# Side-chain swaps in an antibody Fv against a nuclear transport factor 2 family protein

The starting design is an antibody Fv modelled against a nuclear transport factor 2 family protein from Gammaproteobacteria, where it sits across several strands and their neighbouring loops. All structures and outcomes here are computed, not measured.

Target: MDESHCRHLIEHYLQAYNRFDIDAMLAVLAHNVRFENHSGGQLTMVTEGIDAFGELARQSAPLFREREQRLLELIFKDGVVLASIGWRGVFAQDIPDGPGAGTELALQGHSEFAFEDGRIVRIVDRS

Starting design: VH: QVQLVQSGAEVKKPGASVKVSCKAFGYTSTNSIIHWVRQAPGQGLEWVGWINPFGDLINYAQKFQGRVTMTRDTSISTAYMELSRLRSDDTAVYYCARDLGIFMFFNIWGQGTMVTVSS VL: DIQMTQSPSSVSASVGDRVTIACRASESVDDDLNWYQQRPGKAPQLLIYAADKLASGVPSRFSGSGSGTDFTLTINSLQPEDFATYYCQQDYIAPFTFGGGTKLEIK

Predicted complex (target, then binder):
Amino acid sequence: MDESHCRHLIEHYLQAYNRFDIDAMLAVLAHNVRFENHSGGQLTMVTEGIDAFGELARQSAPLFREREQRLLELIFKDGVVLASIGWRGVFAQDIPDGPGAGTELALQGHSEFAFEDGRIVRIVDRS
Amino acid sequence: QVQLVQSGAEVKKPGASVKVSCKAFGYTSTNSIIHWVRQAPGQGLEWVGWINPFGDLINYAQKFQGRVTMTRDTSISTAYMELSRLRSDDTAVYYCARDLGIFMFFNIWGQGTMVTVSS
Amino acid sequence: DIQMTQSPSSVSASVGDRVTIACRASESVDDDLNWYQQRPGKAPQLLIYAADKLASGVPSRFSGSGSGTDFTLTINSLQPEDFATYYCQQDYIAPFTFGGGTKLEIK
């Protein structure tokens, strides 16, 4: 699959994420998609398959009333795409002894995307 | 309102084990990594490890590897830390703490559980 | 492991003073640096996250700055309730290590 196609799938996925459109996020994923989250150099979450990914995505969304994964850079290498991501979120509700509702958080991170049969088959988020 | 409530103080003999519980209350409590941090009397904070929301991924600081076991019962929103082969220098307040999911800073702490190891 | 070194280990100051506490990481932690306040007999409380962002309800007299390896917590116009121990902590890579603490004594 060429670089233009990979970019299109990633941009579709990120745009859907940004508008809280879970069904649109799932539309570009393979049925056997694997998702990993790494924080602080540690694997903290794994899902296998599109149903488990969808459940995680639906559980994660309500914490924020605004969220954005802003694509900063793509590097294409050996059938894998490495994306530099600027993430931001605005909390939907007060967190006791933490950020208040309307507080914006931001982080920098990276996402790895792999592809199979014209769909995203692996997502690895690192922050 | 989110809060973490820990089990009560424990007095143990050297060589025994202790299991501290940390029960989470509130809307967002079931989807967080739970960290454990200890503080010996008059000393600083020492990270012990974490357990993920499902209880299937765990990380221990090397110092505690082989003596600590972290578990989680999601049906009652409770995390546990068990420390075995207790020594007098394990005397400390043990805290559970949670992060915000995508950040690893500890915004919510339990009240602490004093574990005293003495002969 | 990333070692976090705080200085000073203790400081005595008067109400109204400006106090600065330093935290140095043994290698870069970008802006993944948090500050906690611990009053005697209490659990730590998050004060600053992501180097310079105030947690909800934290007075504006508190500020954080720095990135990479060198970080600073500043209290402008010290108040009596600020008597506490302050800890920095990196959340860049596990193990998520704490600084040794800075005990702030009034007078």

Numbering is sequential along each chain and follows no antibody scheme. Heavy-chain CDR-H2 lies along the target strand from Gln42 to Met45, and light-chain CDR-L3 meets the adjoining turn at target Gly40. Heavy-chain CDR-H3 reaches a hydrophobic group of target residues that includes Trp87, Phe91, Ile95, Leu105 and Leu107. Nearby, light-chain Tyr49 rests on target Pro99 and Leu105.

Each variant is built on the best design so far, the incumbent, and compared with it.

## Heavy-chain Leu57Tyr

Given heavy-chain Leu57Tyr, the variant is expected to fall far short of the incumbent in binding the target. The CDR-H2 leucine lies against target Leu43, Thr44 and Met45. With tyrosine, the complex cannot be placed reliably, so there are no new contacts to read. A long aromatic side chain may fit this strand poorly. Leucine stays.

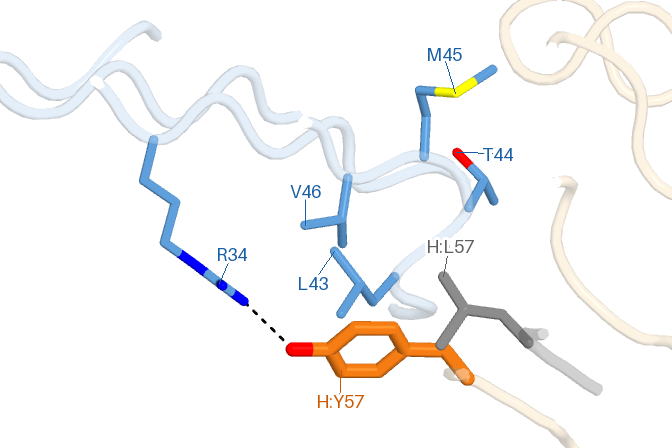
Heavy-chain Leu57Tyr is shown with the old side chain in gray, the new one in orange, and target Arg34, Leu43, Thr44, Met45 and Val46 in blue. In every panel, a dashed line is a polar contact in that particular model; the description keeps to bonds found in a majority of the models.

## Heavy-chain Leu57Asn

Heavy-chain Leu57Asn probably impairs binding severely, according to the model. Again, no trustworthy pose emerges. Asparagine is close to leucine in size but polar, so bulk alone cannot explain both results. The surface around target Leu43 and Met45 seems to prefer an aliphatic partner, and the starting design remains the incumbent.

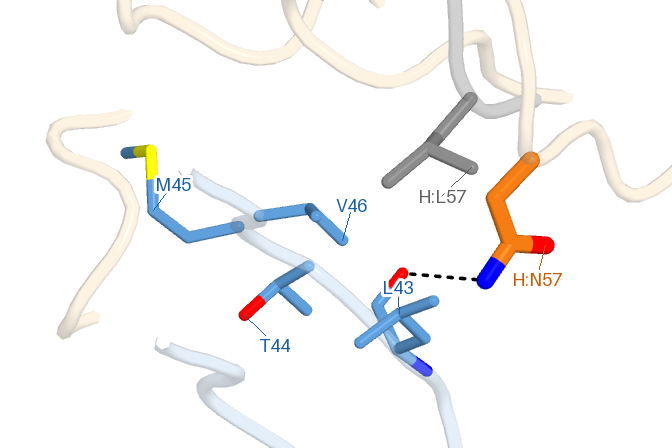
Heavy-chain Leu57Asn is shown beside target Leu43, Thr44, Met45 and Val46.

## Heavy-chain Asn107Pro

Predicted affinity for the heavy-chain Asn107Pro variant stays about the same. This CDR-H3 asparagine only grazes the target loop from Ile95 to Gly98, and proline skims most of the same stretch. Little appears to depend on the amide in this design. The swap is not kept.

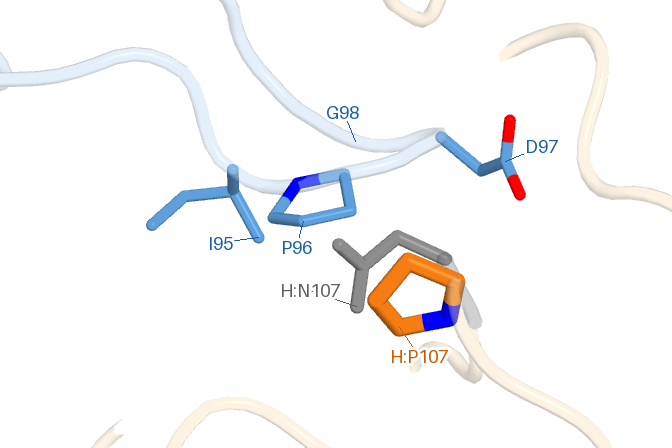
Heavy-chain Asn107Pro is shown with target Ile95, Pro96, Asp97 and Gly98.

## Light-chain Lys53Tyr

For light-chain Lys53Tyr, predicted binding improves relative to the incumbent. The CDR-L2 lysine has no lasting contact with the target. Tyrosine lies against target Thr103 and Leu105 and forms a hydrogen bond to the backbone of target Glu104. A ring with a polar tip plausibly suits this strand because it can cover nonpolar atoms while reaching exposed backbone. The swap is carried forward.

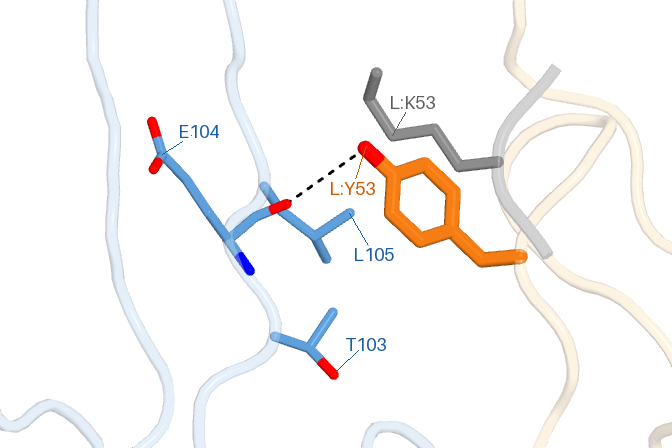
Light-chain Lys53Tyr is shown with target Thr103, Glu104 and Leu105.

## Heavy-chain Asn31Phe/Phe54Tyr with light-chain Ala94Phe

In terms of predicted binding, heavy-chain Asn31Phe/Phe54Tyr with light-chain Ala94Phe is a large improvement over the incumbent. In CDR-H1, heavy-chain Asn31 only brushes target Gln59, whereas phenylalanine settles on the helical target residues Leu56 and Gln59. Heavy-chain Tyr54 keeps its predecessor's contact with target Met45. Light-chain Phe94 retains the backbone hydrogen bond to target Gly40 and the contact with Gln42, and adds packing against target Ser39 and Gly40.

Elsewhere, heavy-chain Val2 gains target Pro96, while heavy-chain Trp50 eases off target Gln42 and light-chain Ile93 off target Gly40. Surface buried by the new phenylalanines is a likely explanation, but no swap can be credited alone. All three are carried forward.

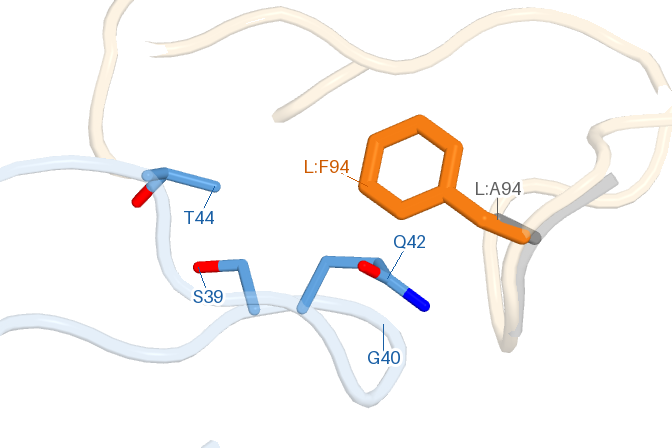
Light-chain Ala94Phe is shown with target Ser39, Gly40, Gln42 and Thr44.

## Heavy-chain Gly101Leu/Ile102Phe with light-chain Tyr92Phe

When heavy-chain Gly101Leu/Ile102Phe is modelled with light-chain Tyr92Phe, the complex is strongly destabilized. Heavy-chain Leu101 reaches target Leu63 and Phe64, where glycine has no steady partner. Heavy-chain residue 102, however, leaves target Trp87 for Thr44 and Met45 and makes a backbone hydrogen bond to target Ser39. Heavy-chain Met104 also gains target Ser39, and light-chain Tyr53 loses target Thr103. Light-chain residue 92 stays marginal.

The added bulk may push CDR-H3 out of its preferred seat, at a cost the new contacts do not repay. None of the swaps is kept.

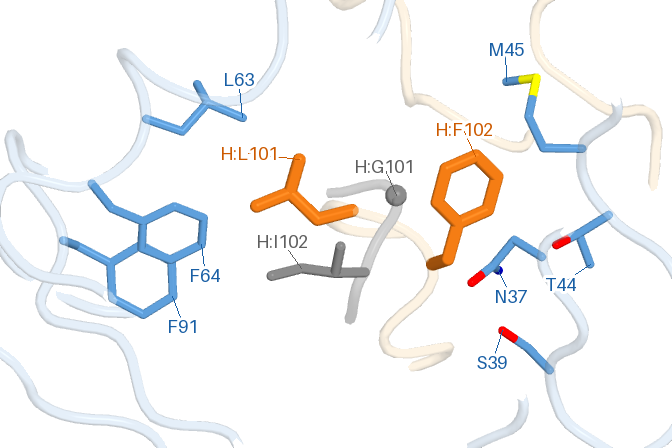
Heavy-chain Gly101Leu/Ile102Phe is shown with target Asn37, Ser39, Thr44, Met45, Leu63, Phe64 and Phe91.

## Light-chain Tyr92Phe

Given light-chain Tyr92Phe alone, the variant is expected to roughly equal the incumbent in binding. Either ring makes only glancing contact with target Gly40, so the hydroxyl seems dispensable. This points to the heavy-chain pair as the likelier cause of the preceding loss. Tyrosine stays.

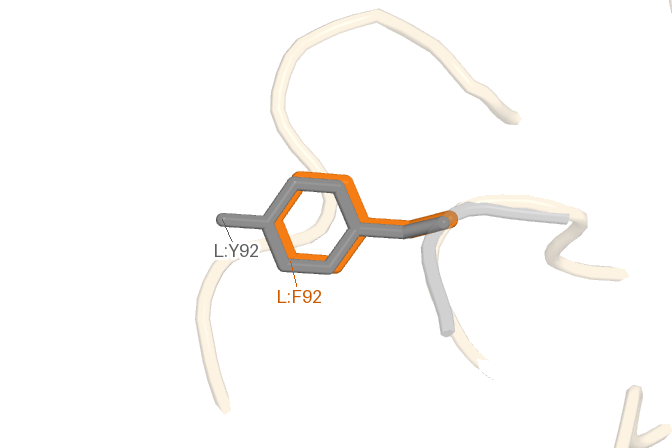
Light-chain Tyr92Phe is shown with no target residue near enough to draw.

## Light-chain Ile93Ser

Light-chain Ile93Ser is predicted to impair binding. Serine sits more closely against target Gly40 than isoleucine does, but neighbouring light-chain Phe94 loses target Ser39. The branched isoleucine may help hold CDR-L3 in shape, since its own contacts do not explain the result. It is retained.

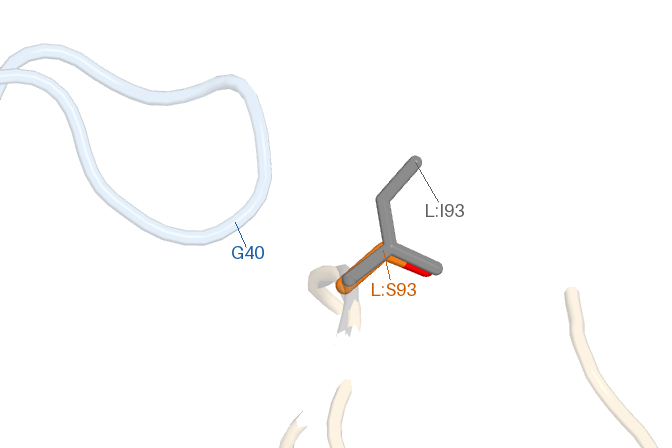
Light-chain Ile93Ser is shown beside target Gly40.

## Light-chain Tyr53Arg

Predicted affinity for the light-chain Tyr53Arg variant goes down. Arginine preserves the hydrogen bond to the target Glu104 backbone but gives up the packing against target Thr103 and Leu105. Heavy-chain Leu100 also loses target Pro99. With both lysine and arginine trailing tyrosine, the inference is that this site rewards a ring's packing and that a flexible, charged hydrogen-bond donor is no substitute. Tyrosine stays.

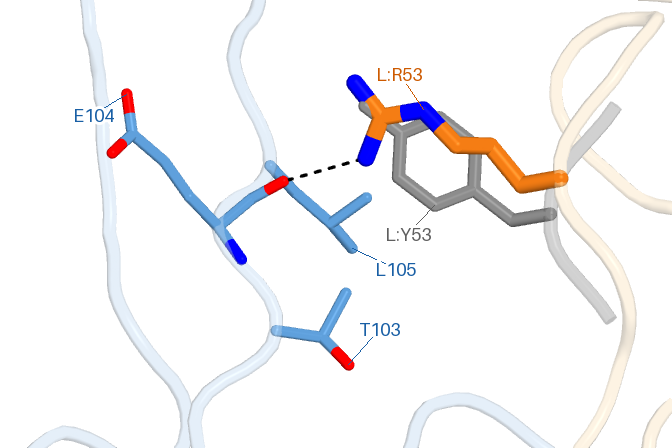
Light-chain Tyr53Arg is shown with target Thr103, Glu104 and Leu105.

## Heavy-chain Phe103Arg/Ile108Met with light-chain Phe94Met

For heavy-chain Phe103Arg/Ile108Met with light-chain Phe94Met, computed binding deteriorates sharply. Heavy-chain Phe103 nestles among target Trp87, Phe91, Leu105 and Leu107. Arginine keeps only the leucines and brings a charge into nonpolar surroundings. Heavy-chain Ile108 rests on target Pro96 and Asp97, whereas methionine scarcely reaches the proline. Light-chain Met94 keeps the backbone bond and target Gln42 but loses packing at target Ser39 and Gly40.

Heavy-chain Ile102 picks up target Phe91, but heavy-chain Val2 loses target Pro96 and light-chain Tyr53 loses target Leu105. Packing thins in several places, so the blame cannot be assigned to one swap. The incumbent stands.

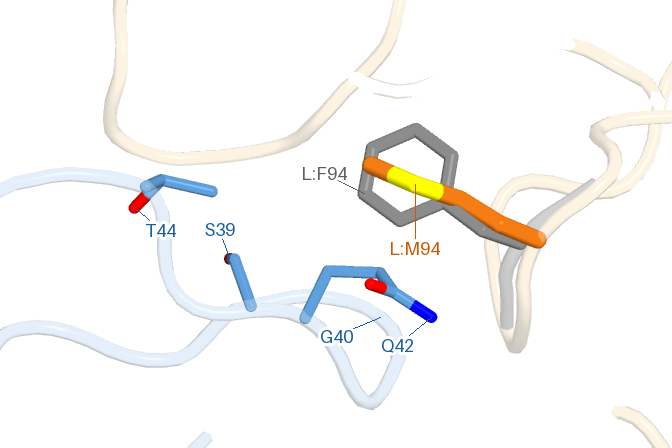
Light-chain Phe94Met is shown with target Ser39, Gly40, Gln42 and Thr44.

## Heavy-chain Phe31Asn/Asn52Leu with light-chain Phe94Val

In terms of predicted binding, heavy-chain Phe31Asn/Asn52Leu with light-chain Phe94Val is a long step backward. The variant has no dependable pose, so only what it removes is known. The rings against target Leu56 and Gln59 and against the target Gly40 turn are both gone. Leucine also lacks the amide of heavy-chain Asn52, a residue that hydrogen-bonds to the target Thr44 backbone. Any of these losses could contribute, and the variant is dropped.

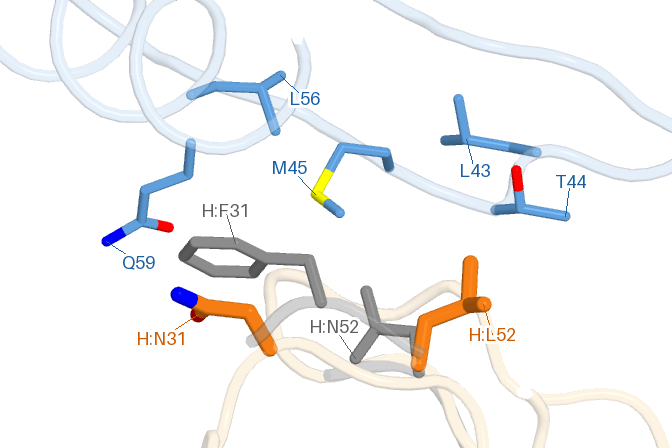
Heavy-chain Phe31Asn/Asn52Leu is laid onto the incumbent's pose, with target Leu43, Thr44, Met45, Leu56 and Gln59.

## Heavy-chain Asn59His with light-chain Ser56Gly/Ile93Met

When heavy-chain Asn59His is modelled with light-chain Ser56Gly/Ile93Met, the complex is greatly destabilized. Histidine still touches target Gln42 but lacks asparagine's hydrogen bond to it. Light-chain Gly56 keeps the backbone bond to target Gly98, and light-chain Met93, like isoleucine, only skims target Gly40. The missing hydrogen bond is the visible change, though glycine's flexibility or altered support for CDR-L3 could also matter. Nothing is carried forward.

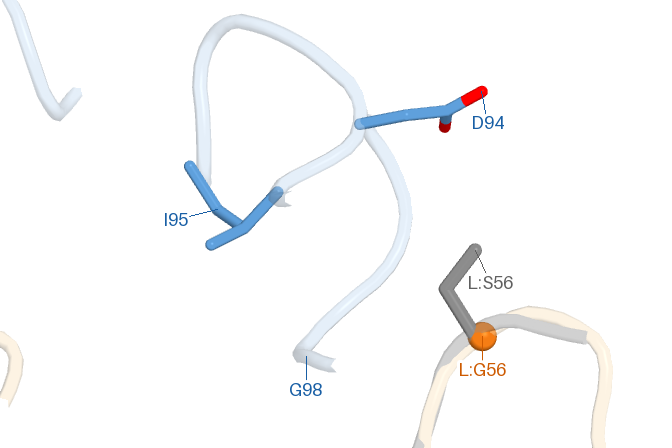
Light-chain Ser56Gly is shown with target Asp94, Ile95 and Gly98.

## Heavy-chain Thr28Met/Asn52Tyr/Ile108Gly

Given heavy-chain Thr28Met/Asn52Tyr/Ile108Gly, the variant is expected to bind far less well than the incumbent. Heavy-chain Met28 finds new contacts with target Gln59 and Ser60. Heavy-chain Tyr52 trades the hydrogen bond to the target Thr44 backbone for one to that of Val46, and lies against target Met45 and Val46. Heavy-chain Gly108 gives up the packing against target Pro96 and Asp97.

The changes spread. Heavy-chain Tyr27 gains target Leu63 and Ile95, and heavy-chain Phe31 gains target Thr47, while heavy-chain Val2, Trp50 and Pro53 lose target Pro96, Thr44 and Met45, respectively. The new contacts apparently cannot offset the disturbance to established ones, and the variant is set aside.

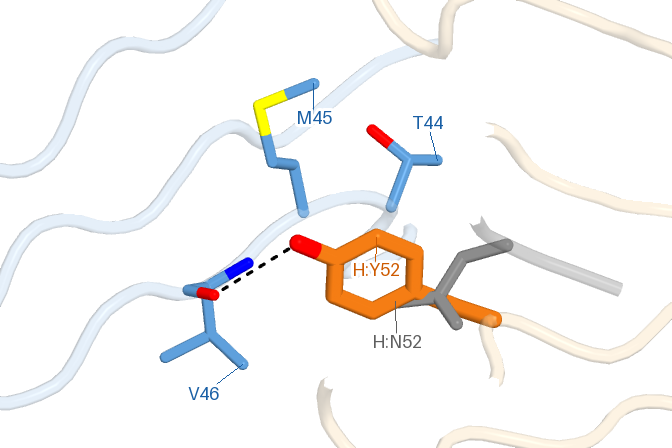
Heavy-chain Asn52Tyr is shown with target Thr44, Met45 and Val46.

## Heavy-chain Thr30Phe

Heavy-chain Thr30Phe probably makes little difference to binding, as modelled. Threonine hydrogen-bonds to target Gln59, whereas phenylalanine leans on target Leu56 and Gln59. Exchanging a polar contact for packing looks like an even trade here, perhaps because heavy-chain Phe31 already covers those residues. Threonine stays.

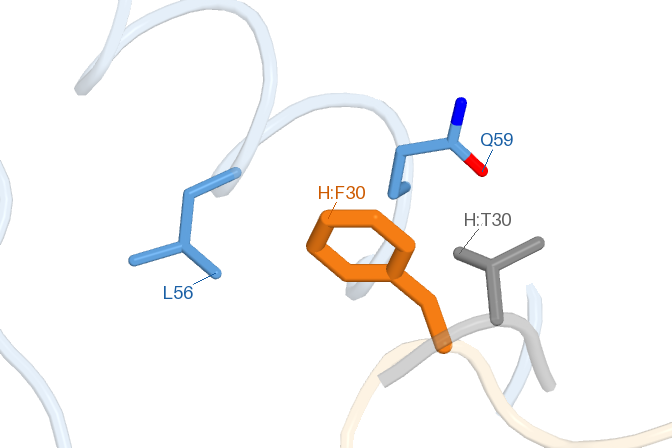
Heavy-chain Thr30Phe is shown with target Leu56 and Gln59.

## Heavy-chain Ile33Asn/Leu57Ile with light-chain Asp32Asn

Predicted affinity for the variant combining heavy-chain Ile33Asn/Leu57Ile with light-chain Asp32Asn goes up. Heavy-chain Ile57 keeps target Leu43, Thr44 and Met45 and adds Val46, in keeping with the aliphatic preference inferred earlier. Heavy-chain Asn33 gives up isoleucine's contact with target Thr44. Light-chain residue 32 loses its charge and has no steady target contact in either form, while light-chain Ile93 regains its packing against target Gly40.

A closer fit along the strand is plausible, but the contribution of each swap is unresolved. All three are carried forward.

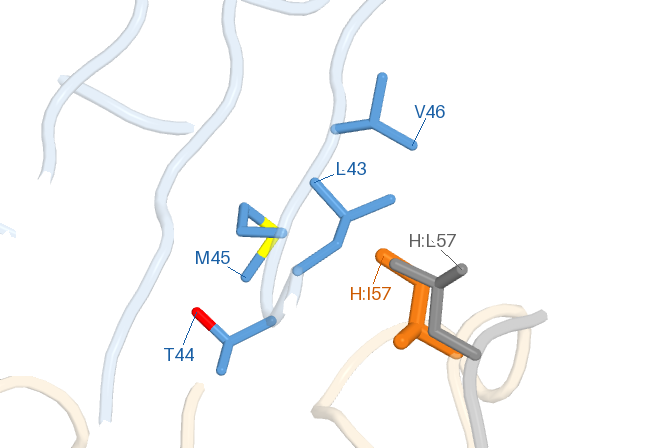
Heavy-chain Leu57Ile is shown with target Leu43, Thr44, Met45 and Val46.

## Heavy-chain Ile102Phe

For heavy-chain Ile102Phe, predicted binding deteriorates relative to the incumbent. Isoleucine now sits among target Phe64, Trp87 and Leu107, whereas phenylalanine lies against target Asn37 and Leu56. Heavy-chain Phe31 loses target Gln59, and heavy-chain Phe103 loses target Phe91. Both variants carrying this swap move the residue off target Trp87, suggesting that the ring does not fit the space isoleucine fills. The swap is not kept.

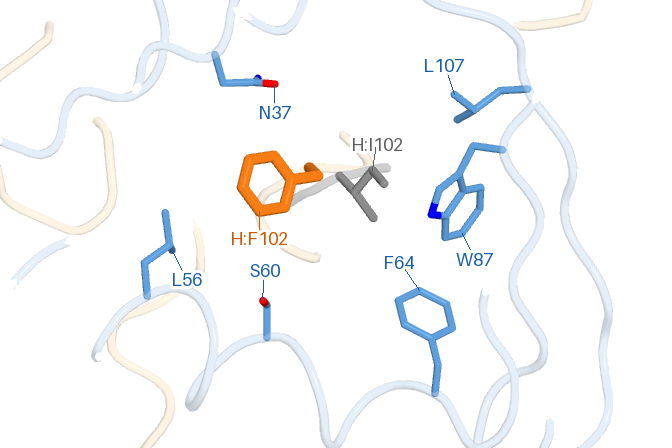
Heavy-chain Ile102Phe is shown with target Asn37, Leu56, Ser60, Phe64, Trp87 and Leu107.

## The final design and what the target favors

The best design carries heavy-chain Asn31Phe/Ile33Asn/Phe54Tyr/Leu57Ile and light-chain Asp32Asn/Lys53Tyr/Ala94Phe. It is predicted to bind far better than the starting design, and its interface is modelled with confidence.

Final design: VH: QVQLVQSGAEVKKPGASVKVSCKAFGYTSTFSNIHWVRQAPGQGLEWVGWINPYGDIINYAQKFQGRVTMTRDTSISTAYMELSRLRSDDTAVYYCARDLGIFMFFNIWGQGTMVTVSS VL: DIQMTQSPSSVSASVGDRVTIACRASESVDDNLNWYQQRPGKAPQLLIYAADYLASGVPSRFSGSGSGTDFTLTINSLQPEDFATYYCQQDYIFPFTFGGGTKLEIK

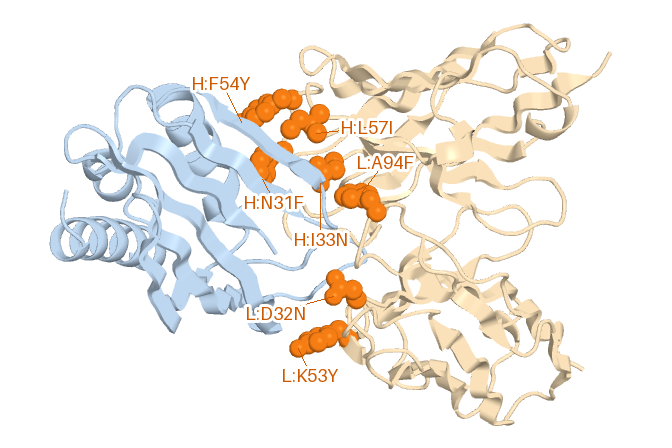
The whole final complex is shown with the target in pale blue, the binder in pale orange, and side chains that differ from the start as orange spheres.

Along the target strand from Gln42 to Val46, the predictions favor a branched aliphatic side chain at heavy-chain 57, with hydrogen-bonding asparagines at heavy-chain 52 and 59. The hydrophobic patch around target Trp87 suits a compact isoleucine at heavy-chain 102 beside an aromatic ring at heavy-chain 103. Rings also feature at light-chain 53 over target Thr103 and Leu105, at heavy-chain 31 on the target helix, and at light-chain 94 on the target Gly40 turn. Of the adopted swaps, only light-chain Lys53Tyr shows its predicted benefit in isolation, and the case for the two asparagines and heavy-chain Phe103 also rests on combined swaps.

The predictions argue against tyrosine or asparagine at heavy-chain 57, phenylalanine at heavy-chain 102, serine at light-chain 93, and charged side chains in place of well-packed rings. Overall, they favor added packing that leaves the existing hydrogen bonds and the seating of CDR-H3 intact.